# Designing a minibinder against a DUF4157 domain-containing protein

The target is a DUF4157 domain-containing protein from Fulvivirgaceae.

Target sequence: MIPFQIATNKKLFGQYDGFSFFVFIFYWKGCKQKDEIINHELIHFYQQLEMLFIFHWLLYLLFYGIARLKGKDHMTAYYTIPFEKEAYAFEKDMQYTMHRKFFAWLRFV

Starting binder: QPSLFYVLYAIANGASPDEIEKLLEANEKRLEELDDELMKVMKRNGGKYSKEEIDYMHFLRIQITFVEVNLFVLRLVKAAQ

The predicted pose of the binder on its target:
Amino acid sequence: MIPFQIATNKKLFGQYDGFSFFVFIFYWKGCKQKDEIINHELIHFYQQLEMLFIFHWLLYLLFYGIARLKGKDHMTAYYTIPFEKEAYAFEKDMQYTMHRKFFAWLRFV
Amino acid sequence: QPSLFYVLYAIANGASPDEIEKLLEANEKRLEELDDELMKVMKRNGGKYSKEEIDYMHFLRIQITFVEVNLFVLRLVKAAQ
């Protein structure tokens, strides 16, 4: 059933516990708090779905790029992306994706 | 029922304001049906769900998102008419 959950033997891109791409969610087998990691990536799945995937990816890079052009370091740029703000805000609420509102990430812009 | 492809097809073929309104009504009704069904599943199980129930809830949630996208596009078209 989509999204498909795929356990990996190594961290994603050498450093991340989870990753969401298209209809796939990847999580590292060695992660602590597996359920939170999966839920975080599920929030990203629904963000992608409502933006037909490609528009989410483009806007993600745009937010990151703007933060970097403003002089923010990588971690600050990453944590200020509205999509990440939403995901971190609700990753512990396991029912969030069931009551999530259309374009809920706009609150974090 | 109406897929995003069908909605886009209708718009590309010059759907009249009446046709756009009918599509809006159909998608609004479908959204209500899906929301009601999801709520029923979530309420009956008291917050504890089997794997199959979780998969069904995600299936419903995905359908809800598709209908929400349809409504967004249709409302933009209606506003432009």

Every structure and outcome here reflects a computed view of the interface, with nothing measured in a laboratory.

## 1. L4M and M57D

Do L4M and M57D hurt or help binding, compared with the reference (the best design so far, here the starting binder)?

They are predicted to hurt badly. In the reference, binder L4 on helix 1 rests against target L52, and binder M57 on helix 3 against target M98. The mutant cannot be placed reliably on the target, so its contacts are unknown. A short, charged aspartate plausibly makes a poor neighbour for methionine, though L4M may share the blame. Neither mutation is kept.

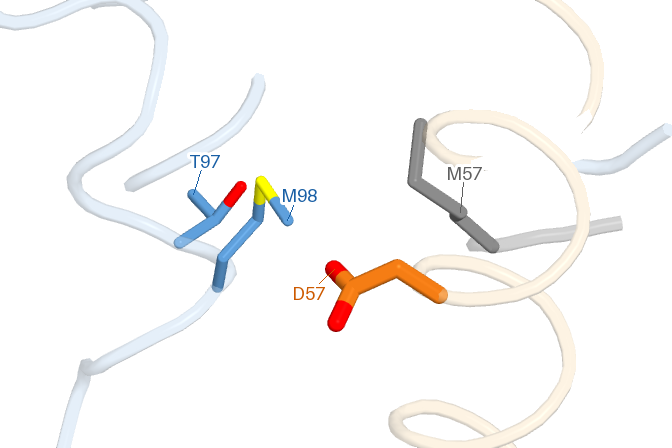
M57D near target T97 and M98, with the old side chain gray, the new one orange and the target's residues blue. Dashes in these pictures mark polar contacts in a single prediction; the text follows the consensus of the predictions, so the two can differ.

## 2. V7I and R61K

How do V7I and R61K rate as changes to the binder?

Beneficial, most likely: predicted binding improves. Position 7 on helix 1 has no consistent target contact either way. Binder R61 on helix 3 lies against target Y46, T97 and M98 and hydrogen-bonds to the backbone of T97 and R100. Lysine gives up T97, stays against Y46 and M98, and bonds to the backbone of M98 and R100. Its smaller charged tip may fit this stretch better, although V7I could contribute indirectly. This mutant becomes the reference.

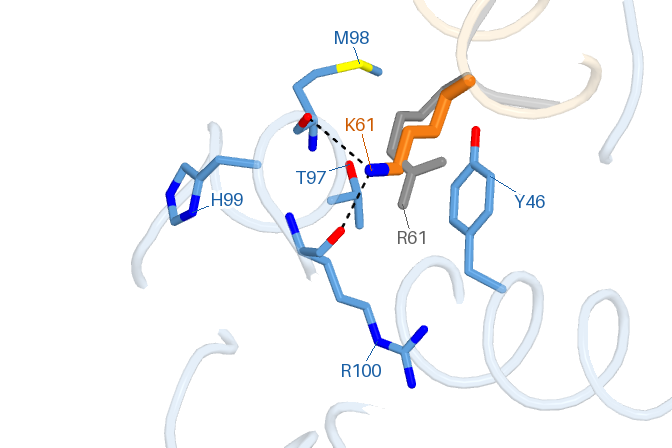
R61K beside target Y46, T97, M98, H99 and R100.

## 3. H58Q and V69T

Do H58Q and V69T, both on helix 3, improve complementarity with the target?

No, predicted binding worsens. Binder H58 nestles against target L42, Y46 and M98 and hydrogen-bonds to Y46, whereas glutamine only brushes these and the target's first residues. Binder V69 sits against target E50 and F102, which threonine merely grazes. Binder M57 and K61 also lose their packing and hydrogen bond, respectively, with target M98. Giving up a rigid ring and a nonpolar methyl group appears to loosen the fit. The reference stays.

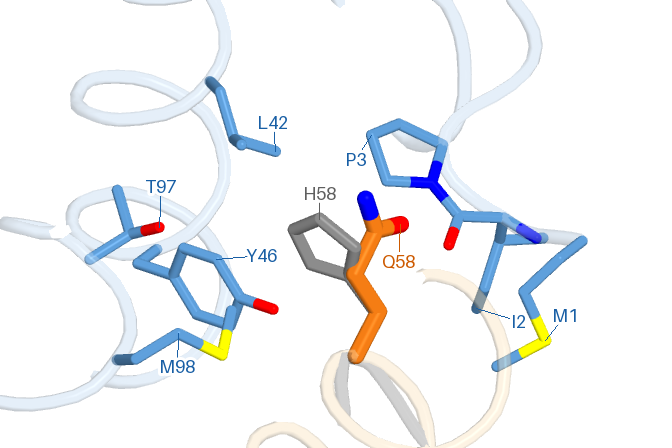
H58Q among target M1, I2, P3, L42, Y46 and M98.

## 4. M57F and I62S

Would the M57F and I62S mutant bind less well than the reference?

Yes, it is expected to bind far less well. Binder M57 normally meets target M98, while binder I62, also on helix 3, fills a hydrophobic patch formed by target I2, F45, Y46 and L49. No dependable bound structure emerges for the mutant. Small, polar serine would probably leave that patch unfilled, and phenylalanine might crowd M98. Both are dropped.

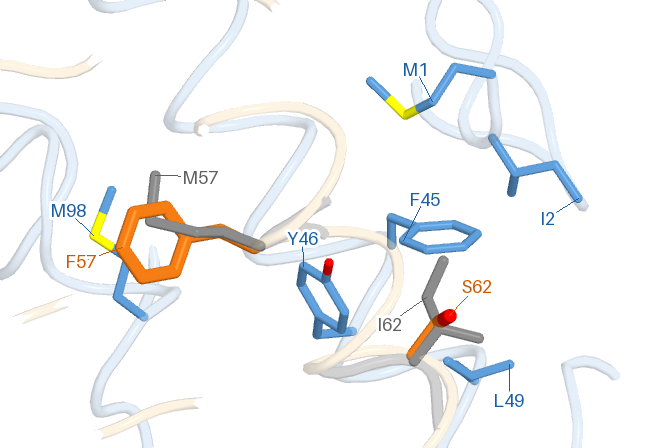
I62S and M57F with target I2, F45, Y46, L49 and M98.

## 5. F5A and L23M

What should F5A and L23M do to complex formation?

They are predicted to leave it essentially unaffected. Neither binder position, on helices 1 and 2 respectively, touches the target consistently before or after. That probably explains why even removing an aromatic ring is tolerated. The reference is unchanged.

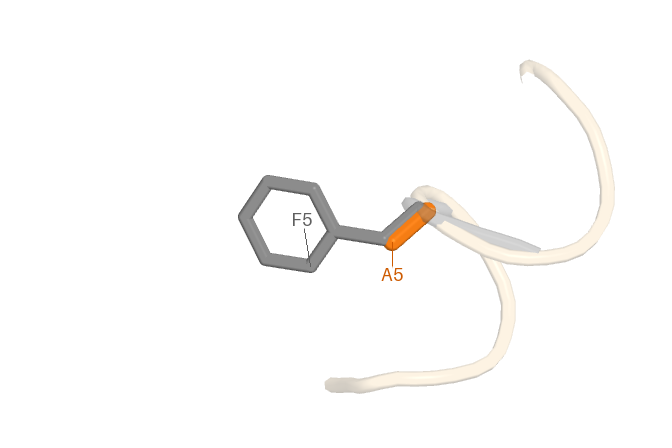
F5A, with no target residue close enough to be drawn.

## 6. K22R and D55N

Do K22R and D55N hurt or help binding?

Neither, according to the prediction. Binder position 22 on helix 2 stays positive and makes no lasting target contact. On helix 3, asparagine lies against target M1 just as aspartate does. The two have nearly the same shape, which suggests that this contact does not need a negative charge. Neither mutation is carried forward.

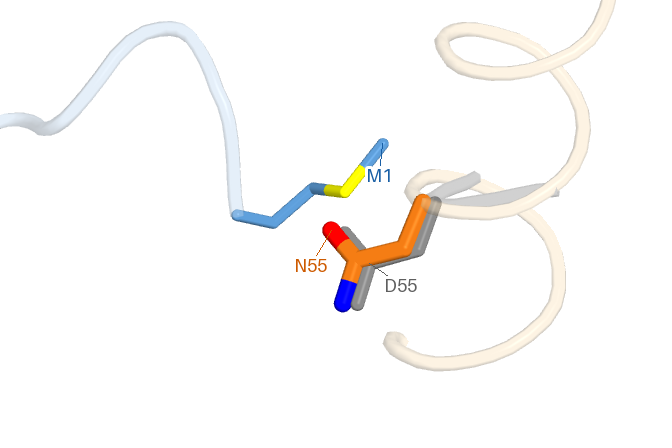
D55N next to target M1.

## 7. F59L and E68A

How do F59L and E68A, both on helix 3, rate?

Very harmful, most likely, to predicted binding. Binder F59 leans on target M1, and the smaller leucine no longer holds that contact. Alanine at binder position 68 still meets target F102, but without glutamate's length or charge. Lost surface at either site could matter, and this pair cannot separate them. The reference stands.

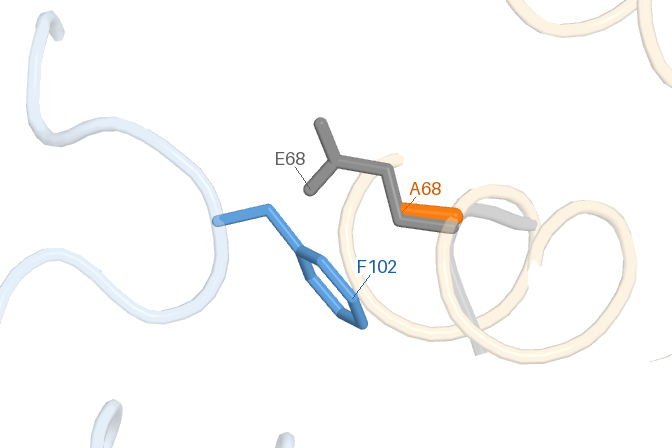
E68A next to target F102.

## 8. T65S and F72Y

Do T65S and F72Y make helix 3 a better match for the target?

No, modelled binding becomes much worse. Binder T65 touches target L49 and E50, but serine, lacking the methyl group, retains only L49. Binder position 72 stays against target F102 as tyrosine, now carrying a hydroxyl. The bond from binder K61 to the target's M98 backbone also disappears. Thinner packing or an awkwardly placed hydroxyl could be responsible. Both mutations are discarded.

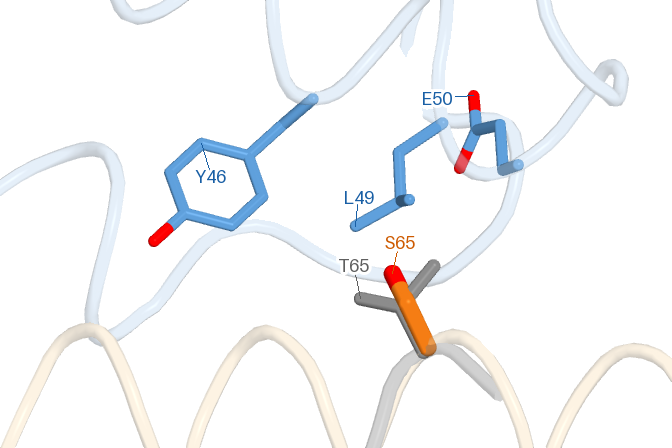
T65S beside target Y46, L49 and E50.

## 9. K61N and I62F

Would the K61N and I62F mutant bind less well than the reference?

Yes, its predicted binding is far weaker. The model settles on no trustworthy arrangement of the complex. Asparagine is probably too short to reach the target's M98 and R100 backbone as binder K61 does. Phenylalanine is hydrophobic like binder I62, but may be too bulky for the site beside target F45 and Y46. The reference remains.

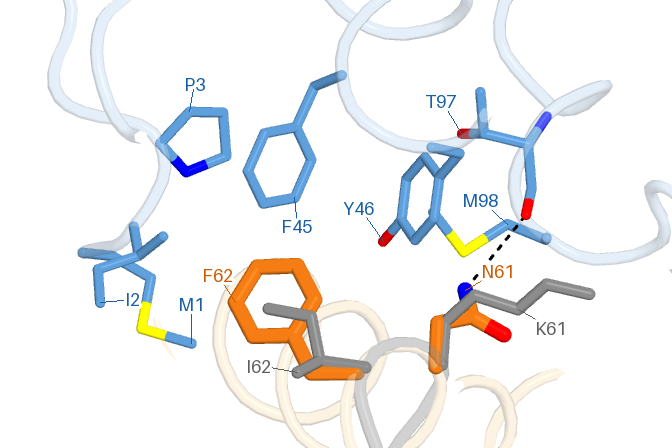
I62F and K61N with target I2, F45, Y46, T97 and M98.

## 10. L38A and I62V

What is the outlook for complex formation with L38A and I62V?

It is predicted to be strongly disfavoured. Binder L38 on helix 2 only skims target M98, and alanine loses that touch. Valine at binder position 62 keeps target Y46 and L49 but lets go of I2 and F45. Nearby, binder H58 stops packing against target Y46, and binder K61 loses its hold on target M98. Isoleucine's extra carbon may help seat the whole helix, though L38A could also contribute. Neither is kept.

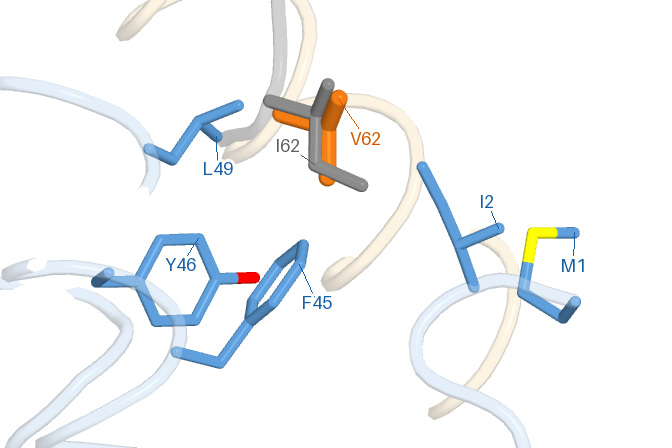
I62V among target M1, I2, F45, Y46 and L49.

## 11. K40E and D55N

Do K40E and D55N hurt or help?

Neither: computed binding is about the same. Binder position 40 on helix 2 has no regular target contact with either charge, which probably makes the reversal harmless. Binder N55 again preserves aspartate's contact with target M1. The reference carries on without them.

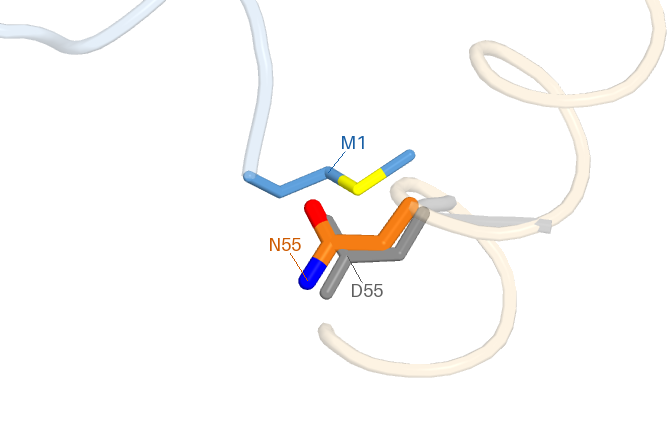
D55N alongside target M1.

## 12. L4Q and F59M

How do L4Q and F59M rate?

Harmful, most likely, as predicted binding falls. Polar glutamine gives up the contact between binder L4 and target L52. Methionine at binder position 59 only brushes target M1, where phenylalanine rests against it, and binder K61 loses its bond to the target's M98 backbone. Reduced hydrophobic contact at either mutated site is a plausible cause. Both mutations are set aside.

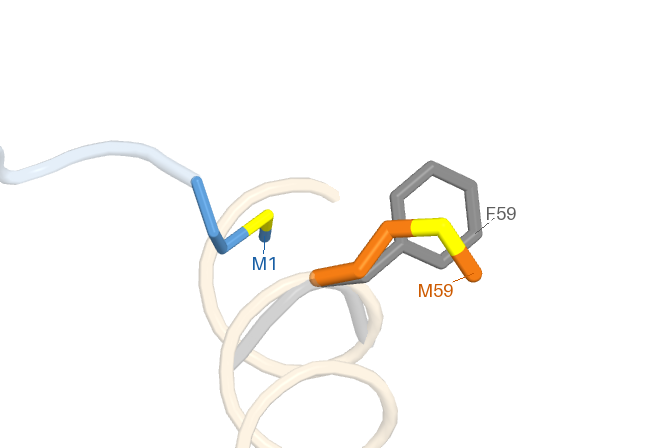
F59M near target M1.

## 13. I62H and V69S

Do I62H and V69S improve complementarity?

No, binding is predicted to worsen. Histidine at binder position 62 keeps target I2, F45 and Y46 and adds hydrogen bonds to Y46 and the I2 backbone, but loses L49. Serine at binder position 69 makes only glancing contact with target E50 and F102. Binder H58 also replaces F59 against target M1. The new bonds apparently fail to make up for the lost nonpolar packing, and the reference holds.

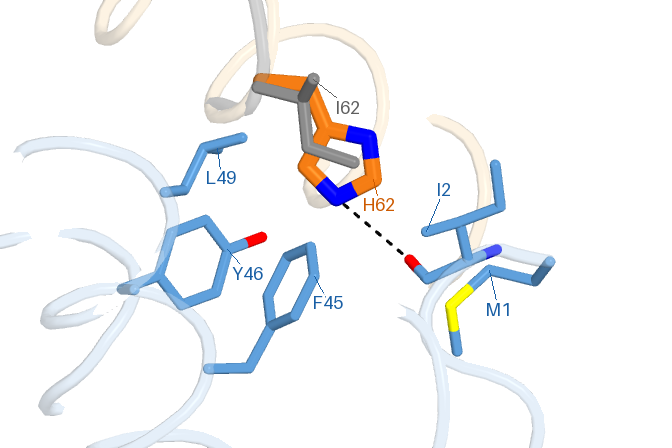
I62H among target M1, I2, F45, Y46 and L49.

## 14. L4Y and E68M

Would the L4Y and E68M mutant bind less well than the reference?

Yes, much less well in the prediction. Binder Y4 still meets target L52, and binder M68 still meets target F102, so the contacts do not explain the drop. Tyrosine's bulk or the loss of glutamate's charge might matter. Neither mutation is retained.

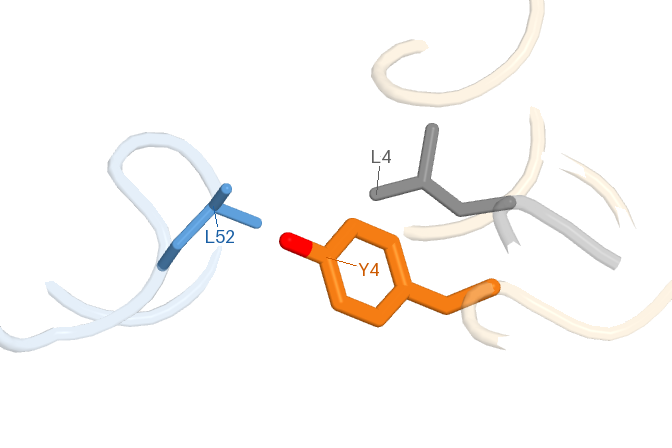
L4Y next to target L52.

## 15. P2Q and V77T

How should P2Q and V77T affect complex formation?

It is predicted to be favoured. Binder position 2, in the opening loop, and position 77, late in helix 3, have no sustained target contact before or after. The contacts therefore offer no explanation. Replacing proline frees the backbone and threonine adds polarity, so an indirect effect on the binder itself is possible. This mutant becomes the reference.

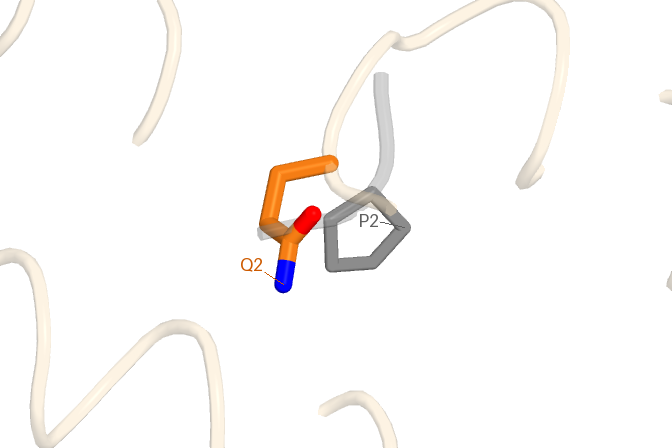
P2Q, with no target residue near enough to be drawn.

## 16. L38F and D55R

Do L38F and D55R hurt or help?

They are expected to hurt greatly. Phenylalanine at binder position 38 makes fuller contact with target M98 than leucine does, but binder M42 loses its own contact there. Arginine at binder position 55 stays against target M1, while binder F59 comes away from it. Each larger side chain may be displacing a neighbour, and arginine also reverses the charge. Both are rejected.

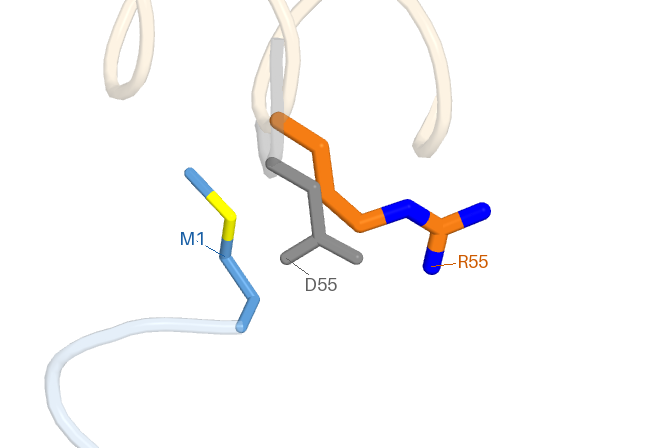
D55R next to target M1.

## 17. M42L and D55N

How do M42L and D55N rate?

Neutral, most likely, for predicted binding. Leucine at position 42 of the binder's helix 2 takes over methionine's hydrophobic contact with target M98, and binder N55 stays against target M1. Binder K61 loses its bond to the target's M98 backbone without evident cost, so that bond alone seems dispensable. The reference is unchanged.

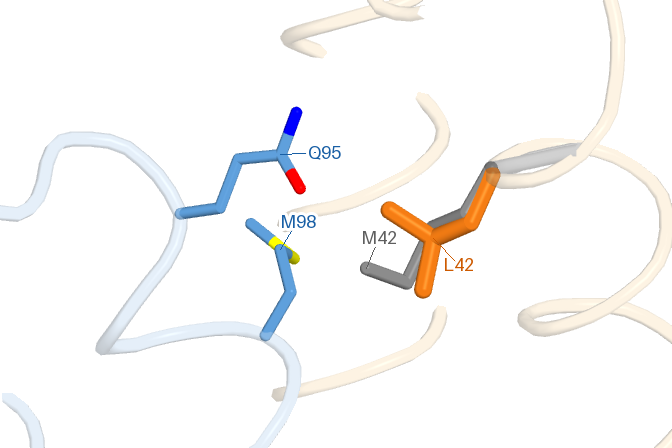
M42L beside target Q95 and M98.

## 18. F5A and D55N

Do F5A and D55N improve complementarity?

No, modelled binding is essentially unchanged. Binder position 5 still has no persistent target contact, and binder N55 keeps target M1. Binder F59 loses its contact with M1, which suggests that this loss need not be damaging by itself. Neither mutation is adopted.

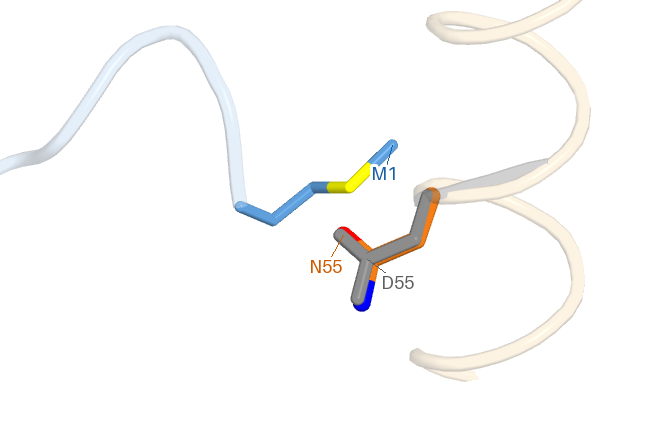
D55N and target M1.

## What does this target want from a binder?

The best design carries P2Q, V7I, R61K and V77T. It is predicted to bind better than the starting binder, with a confidently modelled interface.

Final binder: QQSLFYILYAIANGASPDEIEKLLEANEKRLEELDDELMKVMKRNGGKYSKEEIDYMHFLKIQITFVEVNLFVLRLTKAAQ

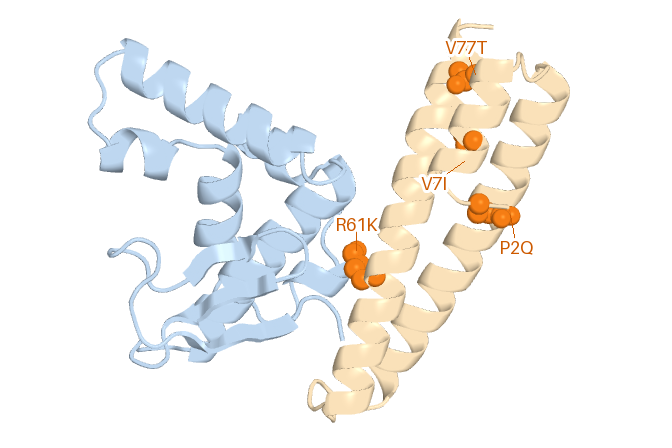
The whole final complex, with the target pale blue, the binder pale orange and the side chains that differ from the start as orange spheres.

The predictions favor a largely hydrophobic face on binder helix 3, although paired mutations leave each preference an inference. At its centre, binder I62 fits target I2, F45, Y46 and L49, and every mutant with a smaller, larger or more polar residue there fares worse. Binder H58 offers target Y46 both a ring and a hydrogen bond, while long, positive K61 reaches the target backbone around R100.

Around this centre, the predictions favor methionine at binder position 57 and methionine or leucine at 42 against target M98. Binder T65 and F66 cover target L49, and binder E68, V69 and F72 meet target F102, with V69's nonpolar branch apparently preferred to a hydroxyl. At the edges, binder L4 suits target L52, while F59 and either aspartate or asparagine at 55 accompany target M1.

The changes to avoid, on these predictions, are shrinking the packing side chains of helix 3, trading nonpolar contact for polar groups, and adding bulk where neighbours already cover the target. Binder positions 5, 22, 23 and 40 tolerate the substitutions tried.